# Fitting a minibinder to an SCF subunit from Nematocida

The surface this binder covers is mostly helical, with a few adjoining loops, and it mixes hydrophobic side chains with polar and charged ones. It lies toward the C-terminal end of the target, a subunit of the SCF E3 ubiquitin ligase complex from Nematocida.

Target sequence: MSHKFCTVLSSDNVKYTLPKKYYIQSILLTDLIEEVEIPEEGISVLVESDVLNKIVEYMAEYKHTPVNINNIVLTEYDEVFLNIERTLLFKITAAANYLNMPVLLEVCCKYISTILQEKSTQEIRQYLEVEENINNEVSVEKEYKWME

Starting binder, 94 residues: SEKLKQQLRIFYRLLLHLVVFKISSGKLEEGEEEEEQVEEIMESFEDAVLKIVEDYIPDDEEEREELEEMVEDFFEENSTEDLLEEARERVRNQ

Predicted structure:
């Protein structure tokens, strides 16, 4: 079945109505809209609105025609889009993985790898020790902030 | 936890891209030292994850040890040799 739009709710209850051109970039959303009955309020995702805003921005500007996802080349747009604060960069990367957006995920990972290329082992370790990368207890603090 | 497993997979993909870069740019010294260089980088990723687990699970030593074991098991199951082979395959297909 083909749907013209997919309604999504962020973890902080912001609603997005995504045309097919956008949501087809997410395998998760594409599969859900085709396989399950979607509530009137939309598909709830575990992504906060400030991150989801960036995801939707990428979906709207997406002009990649990837022939081989194993050989992604960063475009000038990708580099400008991802030249952001480290914490937000990792949140976008995690959201791309969660939403199963293979192009954005590879683009994010390649961009981060370019940051790591000239770092020593200790510098790599320090760069990766961002609180938002892993911890459920840190996630509890993030959820608390969103509930306020 | 499922979030930790997903983060480990993201870090592994980062590792893969970094190793692909180092092979294709000639920054890995070929031969017997190649695997040691990649292993050192893998250890930095594993250390970062273990430090994050240690810092953010302060109250339950048993749970912390289980998460640390999960991290160690992940990097044991995804060996340096396997990473190098996948990275070499990607370089060959460029």
């Amino acid at each position: 079945m083909s749907h013209k739009f997919c309604t999504v709710l962020s973890s902080d209850n912001v609603k997005y109505t995504l045309p097919k051109k956008y949501y087809i970039q997410s395998i998760l959303l594409t599969d859900l809209i085709e396989e399950v009955e979607i509530p009137e309020e939309g598909i709830s995702v575990l992504v906060e609105s400030d991150v989801l805003n960036k995801i939707v921005e990428y979906m709207a500007e997406y002009k990649h025609t990837p022939v081989n996802i194993n050989n992604i080349v960063l475009t000038e747009y990708d580099e400008v889009f991802l030249n952001i604060e480290r914490t937000l960069l990792f949140k976008i990367t995690a959201a791309a993985n969660y939403l199963n957006m293979p192009v954005l995920l590879e683009v994010c990972c390649k961009y981060i790898s370019t940051i790591l290329q000239e770092k020593s082992t200790q510098e790599i370790r320090q760069y990766l020790e961002v609180e938002e990368n892993i911890n459920n207890e840190v996630s509890v603090e993030k959820e608390y902030k969103w509930m306020e | 936890s499922e979030k930790l497993k997903q983060q480990l997979r993201i870090f592994y993909r980062l590792l893969l891209h970094l190793v692909v870069f180092k092979i294709s740019s000639g920054k890995l010294e070929e031969g017997e030292e190649e695997e040691e260089q990649v292993e050192e980088i893998m250890e930095s990723f594993e250390d970062a994850v273990l430090k994050i687990v240690e810092d953010y699970i302060p109250d339950d030593e048993e749970e912390r040890e289980e998460l640390e074991e999960m991290v160690e098991d992940f990097f044991e199951e995804n060996s340096t040799e396997d990473l190098l082979e996948e990275a070499r395959e990607r370089v060959r297909n460029q």

Every structure and binding effect here is computed, with nothing measured. Each candidate is made by editing the best binder so far, called the working design, and is compared with it.

## Leu14Asn + Leu18Gln + Val49Ile

Problem: What happens when two leucines in the binder's first helix become amides and a valine in its second becomes isoleucine?

Solution: Computed binding goes down sharply, and the binder can no longer be placed reliably. Leu14 had rested against the target's Cys109 and Ile112, and Leu18 against its Leu116 and Gln117, while Val49 had no lasting contact. Burying polar amides on this largely hydrophobic patch is the likely cost, though the edits are not tested separately. The working design stays.

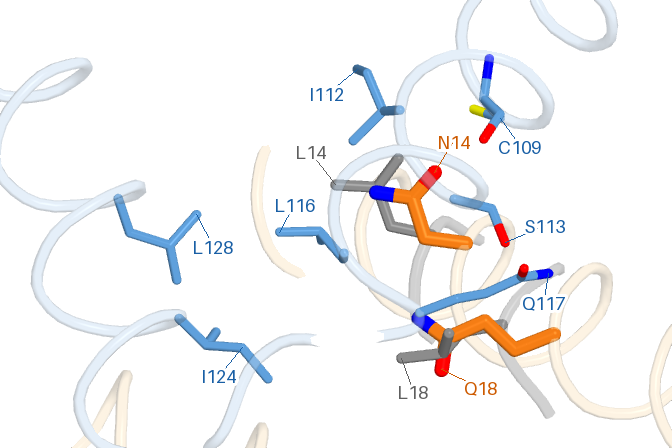
Leu14Asn and Leu18Gln near the target's Cys109, Ile112, Leu116 and Gln117, with old side chains in gray, new ones in orange and target residues in blue. Throughout, dashed lines are the polar contacts of just the one model drawn; the text counts only contacts that most of the models share.

## Ile10Ala

Problem: What does shortening this first-helix isoleucine do?

Solution: It brings computed binding down steeply, with no trustworthy pose left. Ile10 had nestled against the target's Thr93, Ala94 and Asn97. Alanine's lone methyl probably cannot fill that space, which suggests that this side chain is an anchor. Ile10 is retained.

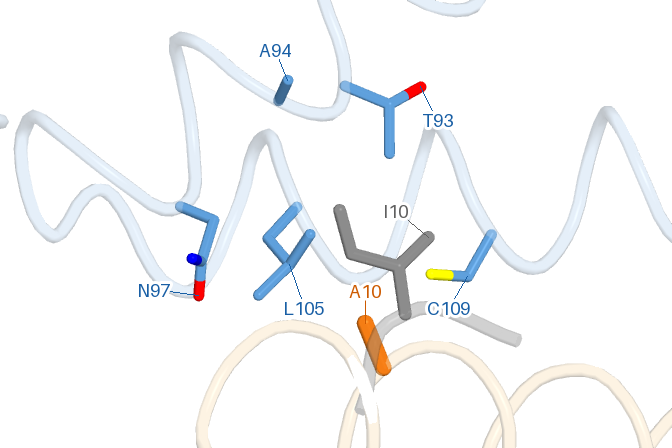
Ile10Ala beside the target's Thr93, Ala94 and Asn97.

## Ile52Thr + Arg90Tyr

Problem: How does the binder fare with threonine in its second helix and tyrosine in its fourth?

Solution: Computed binding goes down. Thr52 loses the hold Ile52 had on the target's Ile134. Tyr90 gives up arginine's salt bridge to the target's Glu106, instead lying against Asn70 and Lys110 and hydrogen bonding to the former's backbone and to the latter. The new bonds may not repay the lost hydrophobic contact and charge pair. Neither edit is kept.

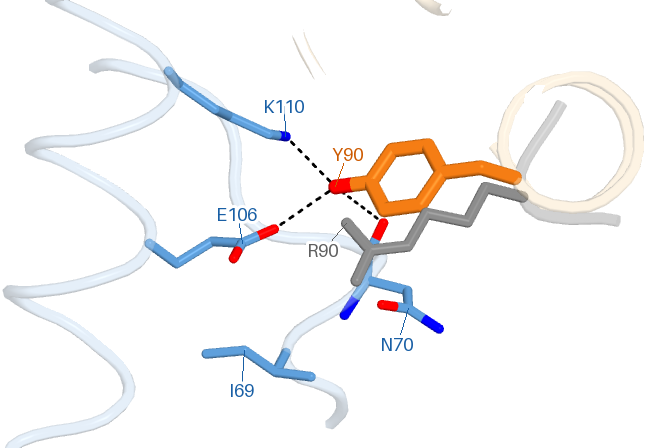
Arg90Tyr among the target's Asn70, Glu106 and Lys110.

## Ser44Arg

Problem: How does a long, charged side chain compare with serine at this spot in the second helix?

Solution: With arginine, computed binding goes down. It meets the target's Thr121 just as serine did, but the pose shifts, bringing binder Lys3 to the target's Trp146 and binder Tyr56 to its Asn133. The shift suggests that arginine is too bulky here, and the edit is dropped.

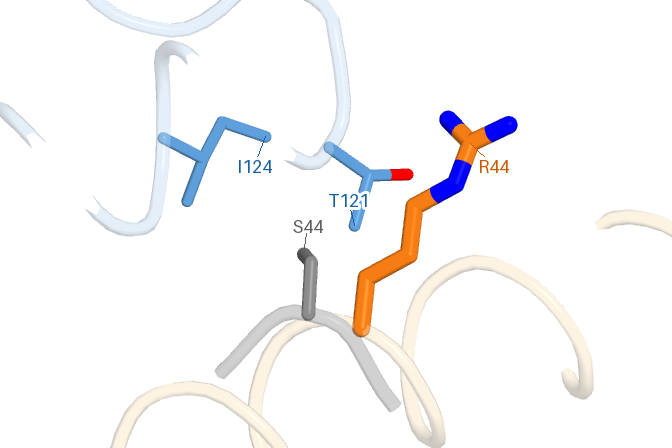
Ser44Arg next to the target's Thr121 and Ile124.

## Phe21Leu + Ser44Ala

Problem: What comes of leucine for a first-helix phenylalanine, together with alanine at position 44?

Solution: Computed binding goes up. Phe21 had leaned on the target's Gln117, and Leu21 reaches Thr114 as well, while binder Ser25 gains a hydrogen bond to Gln117. Ala44 keeps the contact with the target's Thr121. Flexible leucine may fit more snugly than a flat ring, and alanine is small and favors helices, but either edit could be responsible. Both enter the working design.

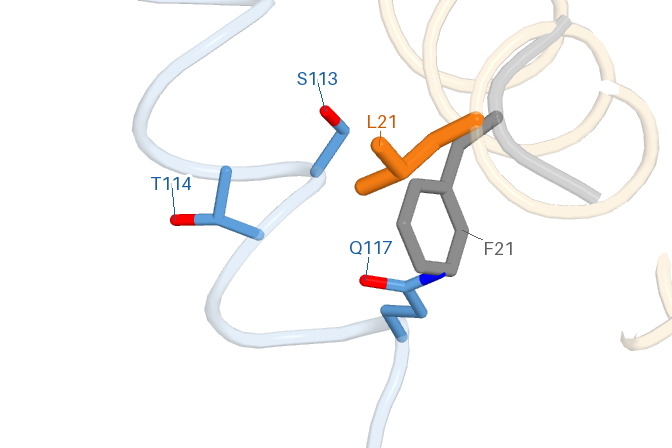
Phe21Leu beside the target's Ser113, Thr114 and Gln117.

## Gln7His

Problem: Does a histidine early in the first helix make a difference?

Solution: Computed binding holds about level. Gln7 has no consistent partner in the working design, whereas His7 meets the target's Trp146. Elsewhere, binder Arg13 settles against the target's Glu106 and binder Tyr56 leaves its Asn135. These small exchanges may cancel, and Gln7 stays.

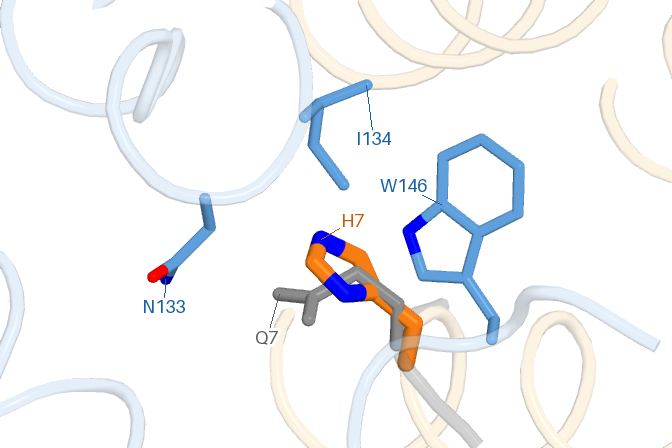
Gln7His near the target's Asn133, Ile134 and Trp146.

## Asp47Gly

Problem: What if this second-helix aspartate loses its side chain?

Solution: There is little change in computed binding. Asp47 had lain against the target's Arg125, and Gly47 hydrogen bonds to that residue through its backbone. Binder Tyr56 again loses the target's Asn135. The acidic side chain appears dispensable, but removing it gains nothing, so it remains.

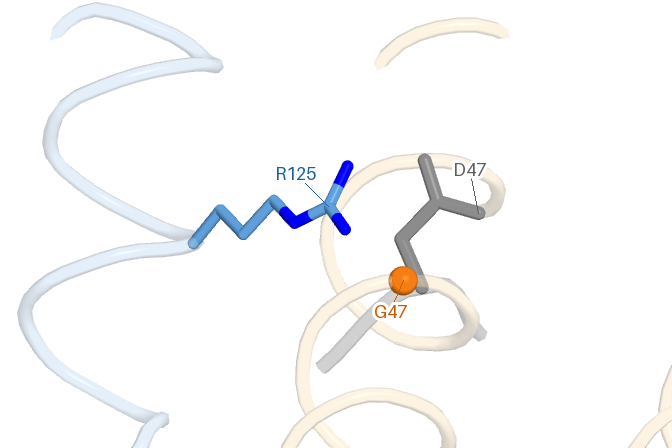
Asp47Gly beside the target's Arg125.

## Leu14Ile

Problem: Does it matter where the side chain at position 14 branches?

Solution: It does, and computed binding goes up. In the working design, Leu14 touches the target's Cys109, Ile112, Ser113 and Leu116, and Ile14 keeps these except Leu116. The contacts alone do not explain the gain. Isoleucine is similarly hydrophobic but branches nearer the backbone, which may suit the space better. Ile14 is carried forward.

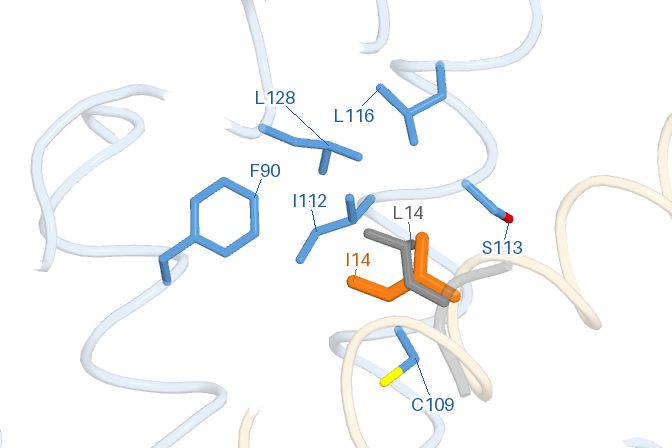
Leu14Ile among the target's Cys109, Ile112, Ser113 and Leu116.

## Ser1Asp + Ala48Gly

Problem: What is the effect of an acidic first residue plus a glycine in the second helix?

Solution: Computed binding goes down by a wide margin. Position 1 has no stable target contact either way. Ala48 had pressed its methyl against the target's Leu128, which Gly48 only grazes, and binder Ala44 and Asp47 lose the target's Thr121 and Arg125. Glycine is the likelier cause, since it removes that methyl and can loosen a helix. Both edits are discarded.

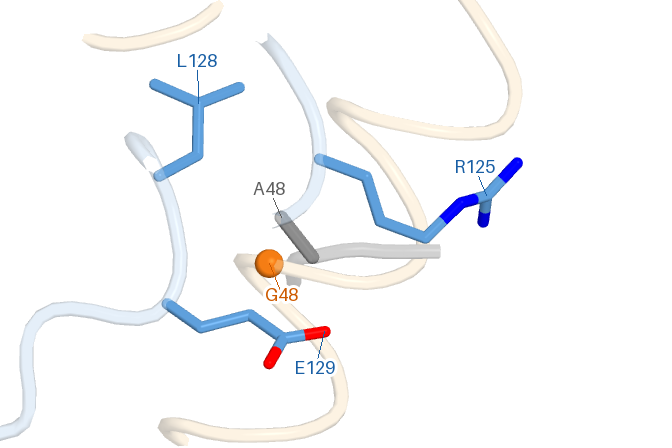
Ala48Gly facing the target's Arg125, Leu128 and Glu129.

## His17Asn + Lys27Gln + Tyr56His

Problem: What follows from amides in the first helix and the loop after it, plus histidine in the second helix?

Solution: Together they make computed binding go up. Asn17 keeps histidine's hydrogen bond to the target's Glu106 and adds one to Lys110, though it leaves Cys109. Gln27 trades lysine's salt bridge with the target's Glu118 for hydrogen bonds to Gln117 and Glu118. His56 skims the target around Asn135, where Tyr56 had no firm contact, and binder Arg90 gains a hydrogen bond to the target's Asn70.

Amides both donate and accept hydrogen bonds, which plausibly suits these polar partners. No single edit can be credited, and all three join the working design.

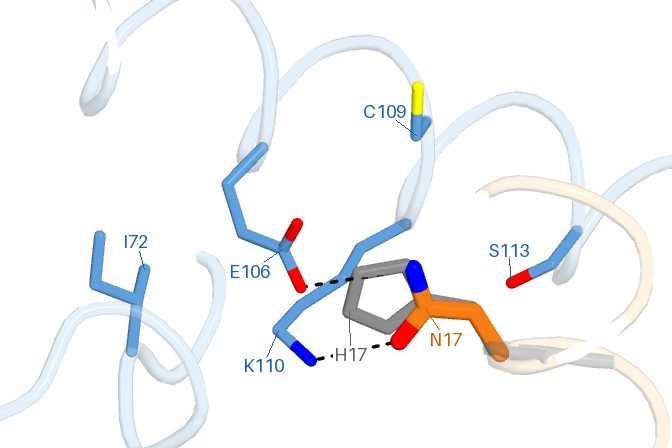
His17Asn near the target's Glu106, Cys109 and Lys110.

## Asn93Ser

Problem: What does a smaller polar residue do near the end of the fourth helix?

Solution: Computed binding is essentially unchanged. Both side chains merely brush the target's Asn71, so little seems to depend on this position. Binder Lys3 gains contact with the target's Glu137 and binder Asp47 forms a salt bridge with its Arg125, without a net benefit. Asn93 stays.

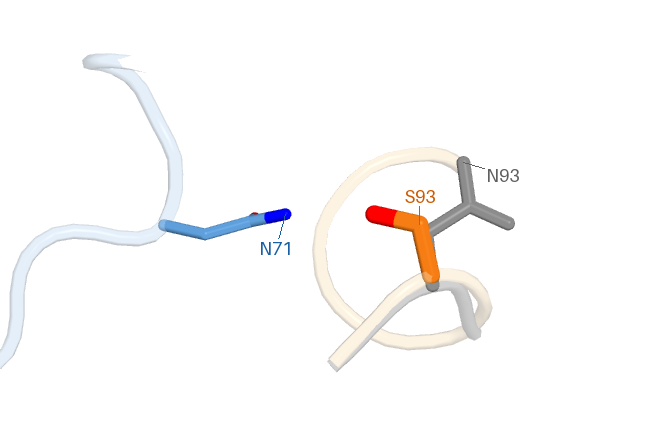
Asn93Ser beside the target's Asn71.

## Lys3Glu

Problem: How does computed binding respond to a charge reversal at the start of the first helix?

Solution: It stays about the same. Lys3 had hydrogen bonded to the target's Ser139, while Glu3 has only a glancing contact with Asn135. The lost bond probably contributes little, as is common where water can substitute. The working design keeps lysine.

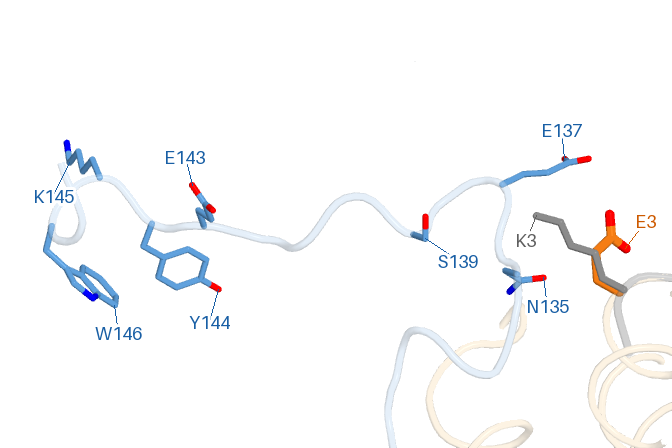
Lys3Glu near the target's Asn135, Glu137 and Ser139.

## Lys3Trp + Leu18Arg

Problem: What about tryptophan at position 3 with arginine at position 18?

Solution: This pair sends computed binding down. Trp3 exchanges the hydrogen bond to the target's Ser139 for contact with Glu137. Arg18 still lies against the target's Leu116 and Gln117 and adds a bond to the Gln117 backbone. However, binder Ser25 and Gln27 lose their hydrogen bonds to Gln117, and binder Gln6 loses its bond to the target's Asn97. Arginine may disturb the arrangement around Gln117, although tryptophan could share the blame. Neither is adopted.

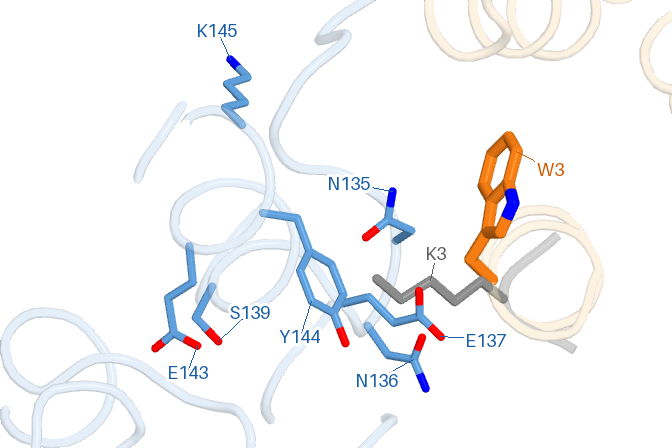
Lys3Trp near the target's Asn135, Glu137 and Ser139.

## Arg9Asn + Phe11Tyr + Arg90Lys

Problem: What happens when two arginines are replaced and a first-helix phenylalanine gains a hydroxyl?

Solution: Computed binding hardly moves. Position 9 stays without a regular partner. Tyr11 keeps phenylalanine's contact with the target's Leu128, hydrogen bonds to its backbone and reaches the target's Phe90. Binder Lys90 swaps arginine's bond to Asn70 for a salt bridge with Glu106. Binder Ile10 regains the target's Thr93 and Ala94, while Gln6 loses Asn97. Gains and losses seem to balance, and the working design stands.

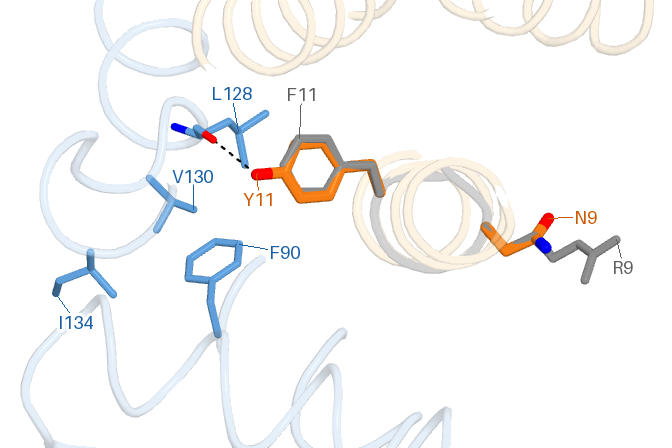
Phe11Tyr and Arg9Asn, shown with the target's Phe90, Leu128 and Ile134.

## Arg13Ile + Arg90Lys

Problem: How does isoleucine at position 13 fare alongside lysine at position 90?

Solution: The candidate leaves computed binding roughly level. Ile13 preserves arginine's contacts with the target's Leu105 and Cys109 but cannot form its salt bridge to Glu106, and Lys90 only grazes Asn70. Binder Arg9 replaces Gln6 in bonding to the target's Asn97, and Ile10 gains Thr93. The nonpolar stem of Arg13 may matter more than its charge. The edits are not kept.

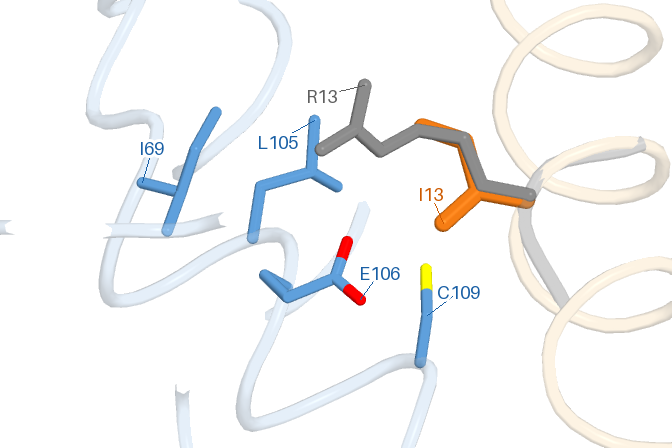
Arg13Ile beside the target's Leu105, Glu106 and Cys109.

## The resulting design

The best design carries Leu14Ile + His17Asn + Phe21Leu + Lys27Gln + Ser44Ala + Tyr56His. Its computed binding is far above that of the starting binder, and its interface is predicted with confidence.

Final sequence: SEKLKQQLRIFYRILLNLVVLKISSGQLEEGEEEEEQVEEIMEAFEDAVLKIVEDHIPDDEEEREELEEMVEDFFEENSTEDLLEEARERVRNQ

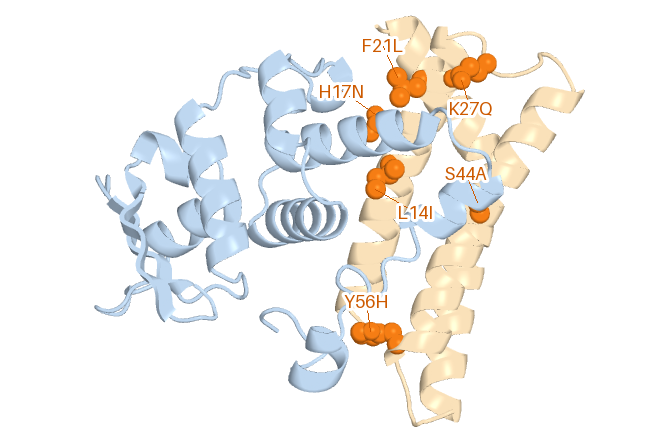
The whole final complex, with the target in pale blue, the binder in pale orange and side chains that differ from the start as orange spheres.

## What this target wants

The predictions favor a hydrophobic stripe along the binder's first helix: isoleucine at 10 against the target's Asn97, isoleucine at 14 against Cys109 and Ile112, and leucines at 18 and 21 around Leu116 and Gln117. An aromatic ring at binder position 11 covers the target's Leu128, joined from the second helix by Phe45 and Ala48, with a small residue at 44 facing Thr121.

Around that core, the favored design uses amides at 17 and 27 to hydrogen bond with the target's Glu106, Lys110, Gln117 and Glu118, though these were only tested in combination. Binder positions 3, 7, 13, 47 and 93 appear more forgiving, and extra contacts alone do not guarantee better computed binding.

The clearest things to avoid are alanine at 10 and arginine at 44. On evidence from combined edits, the predictions also disfavor polar or charged residues at 14 and 18, glycine at 48, and threonine at 52 paired with tyrosine at 90.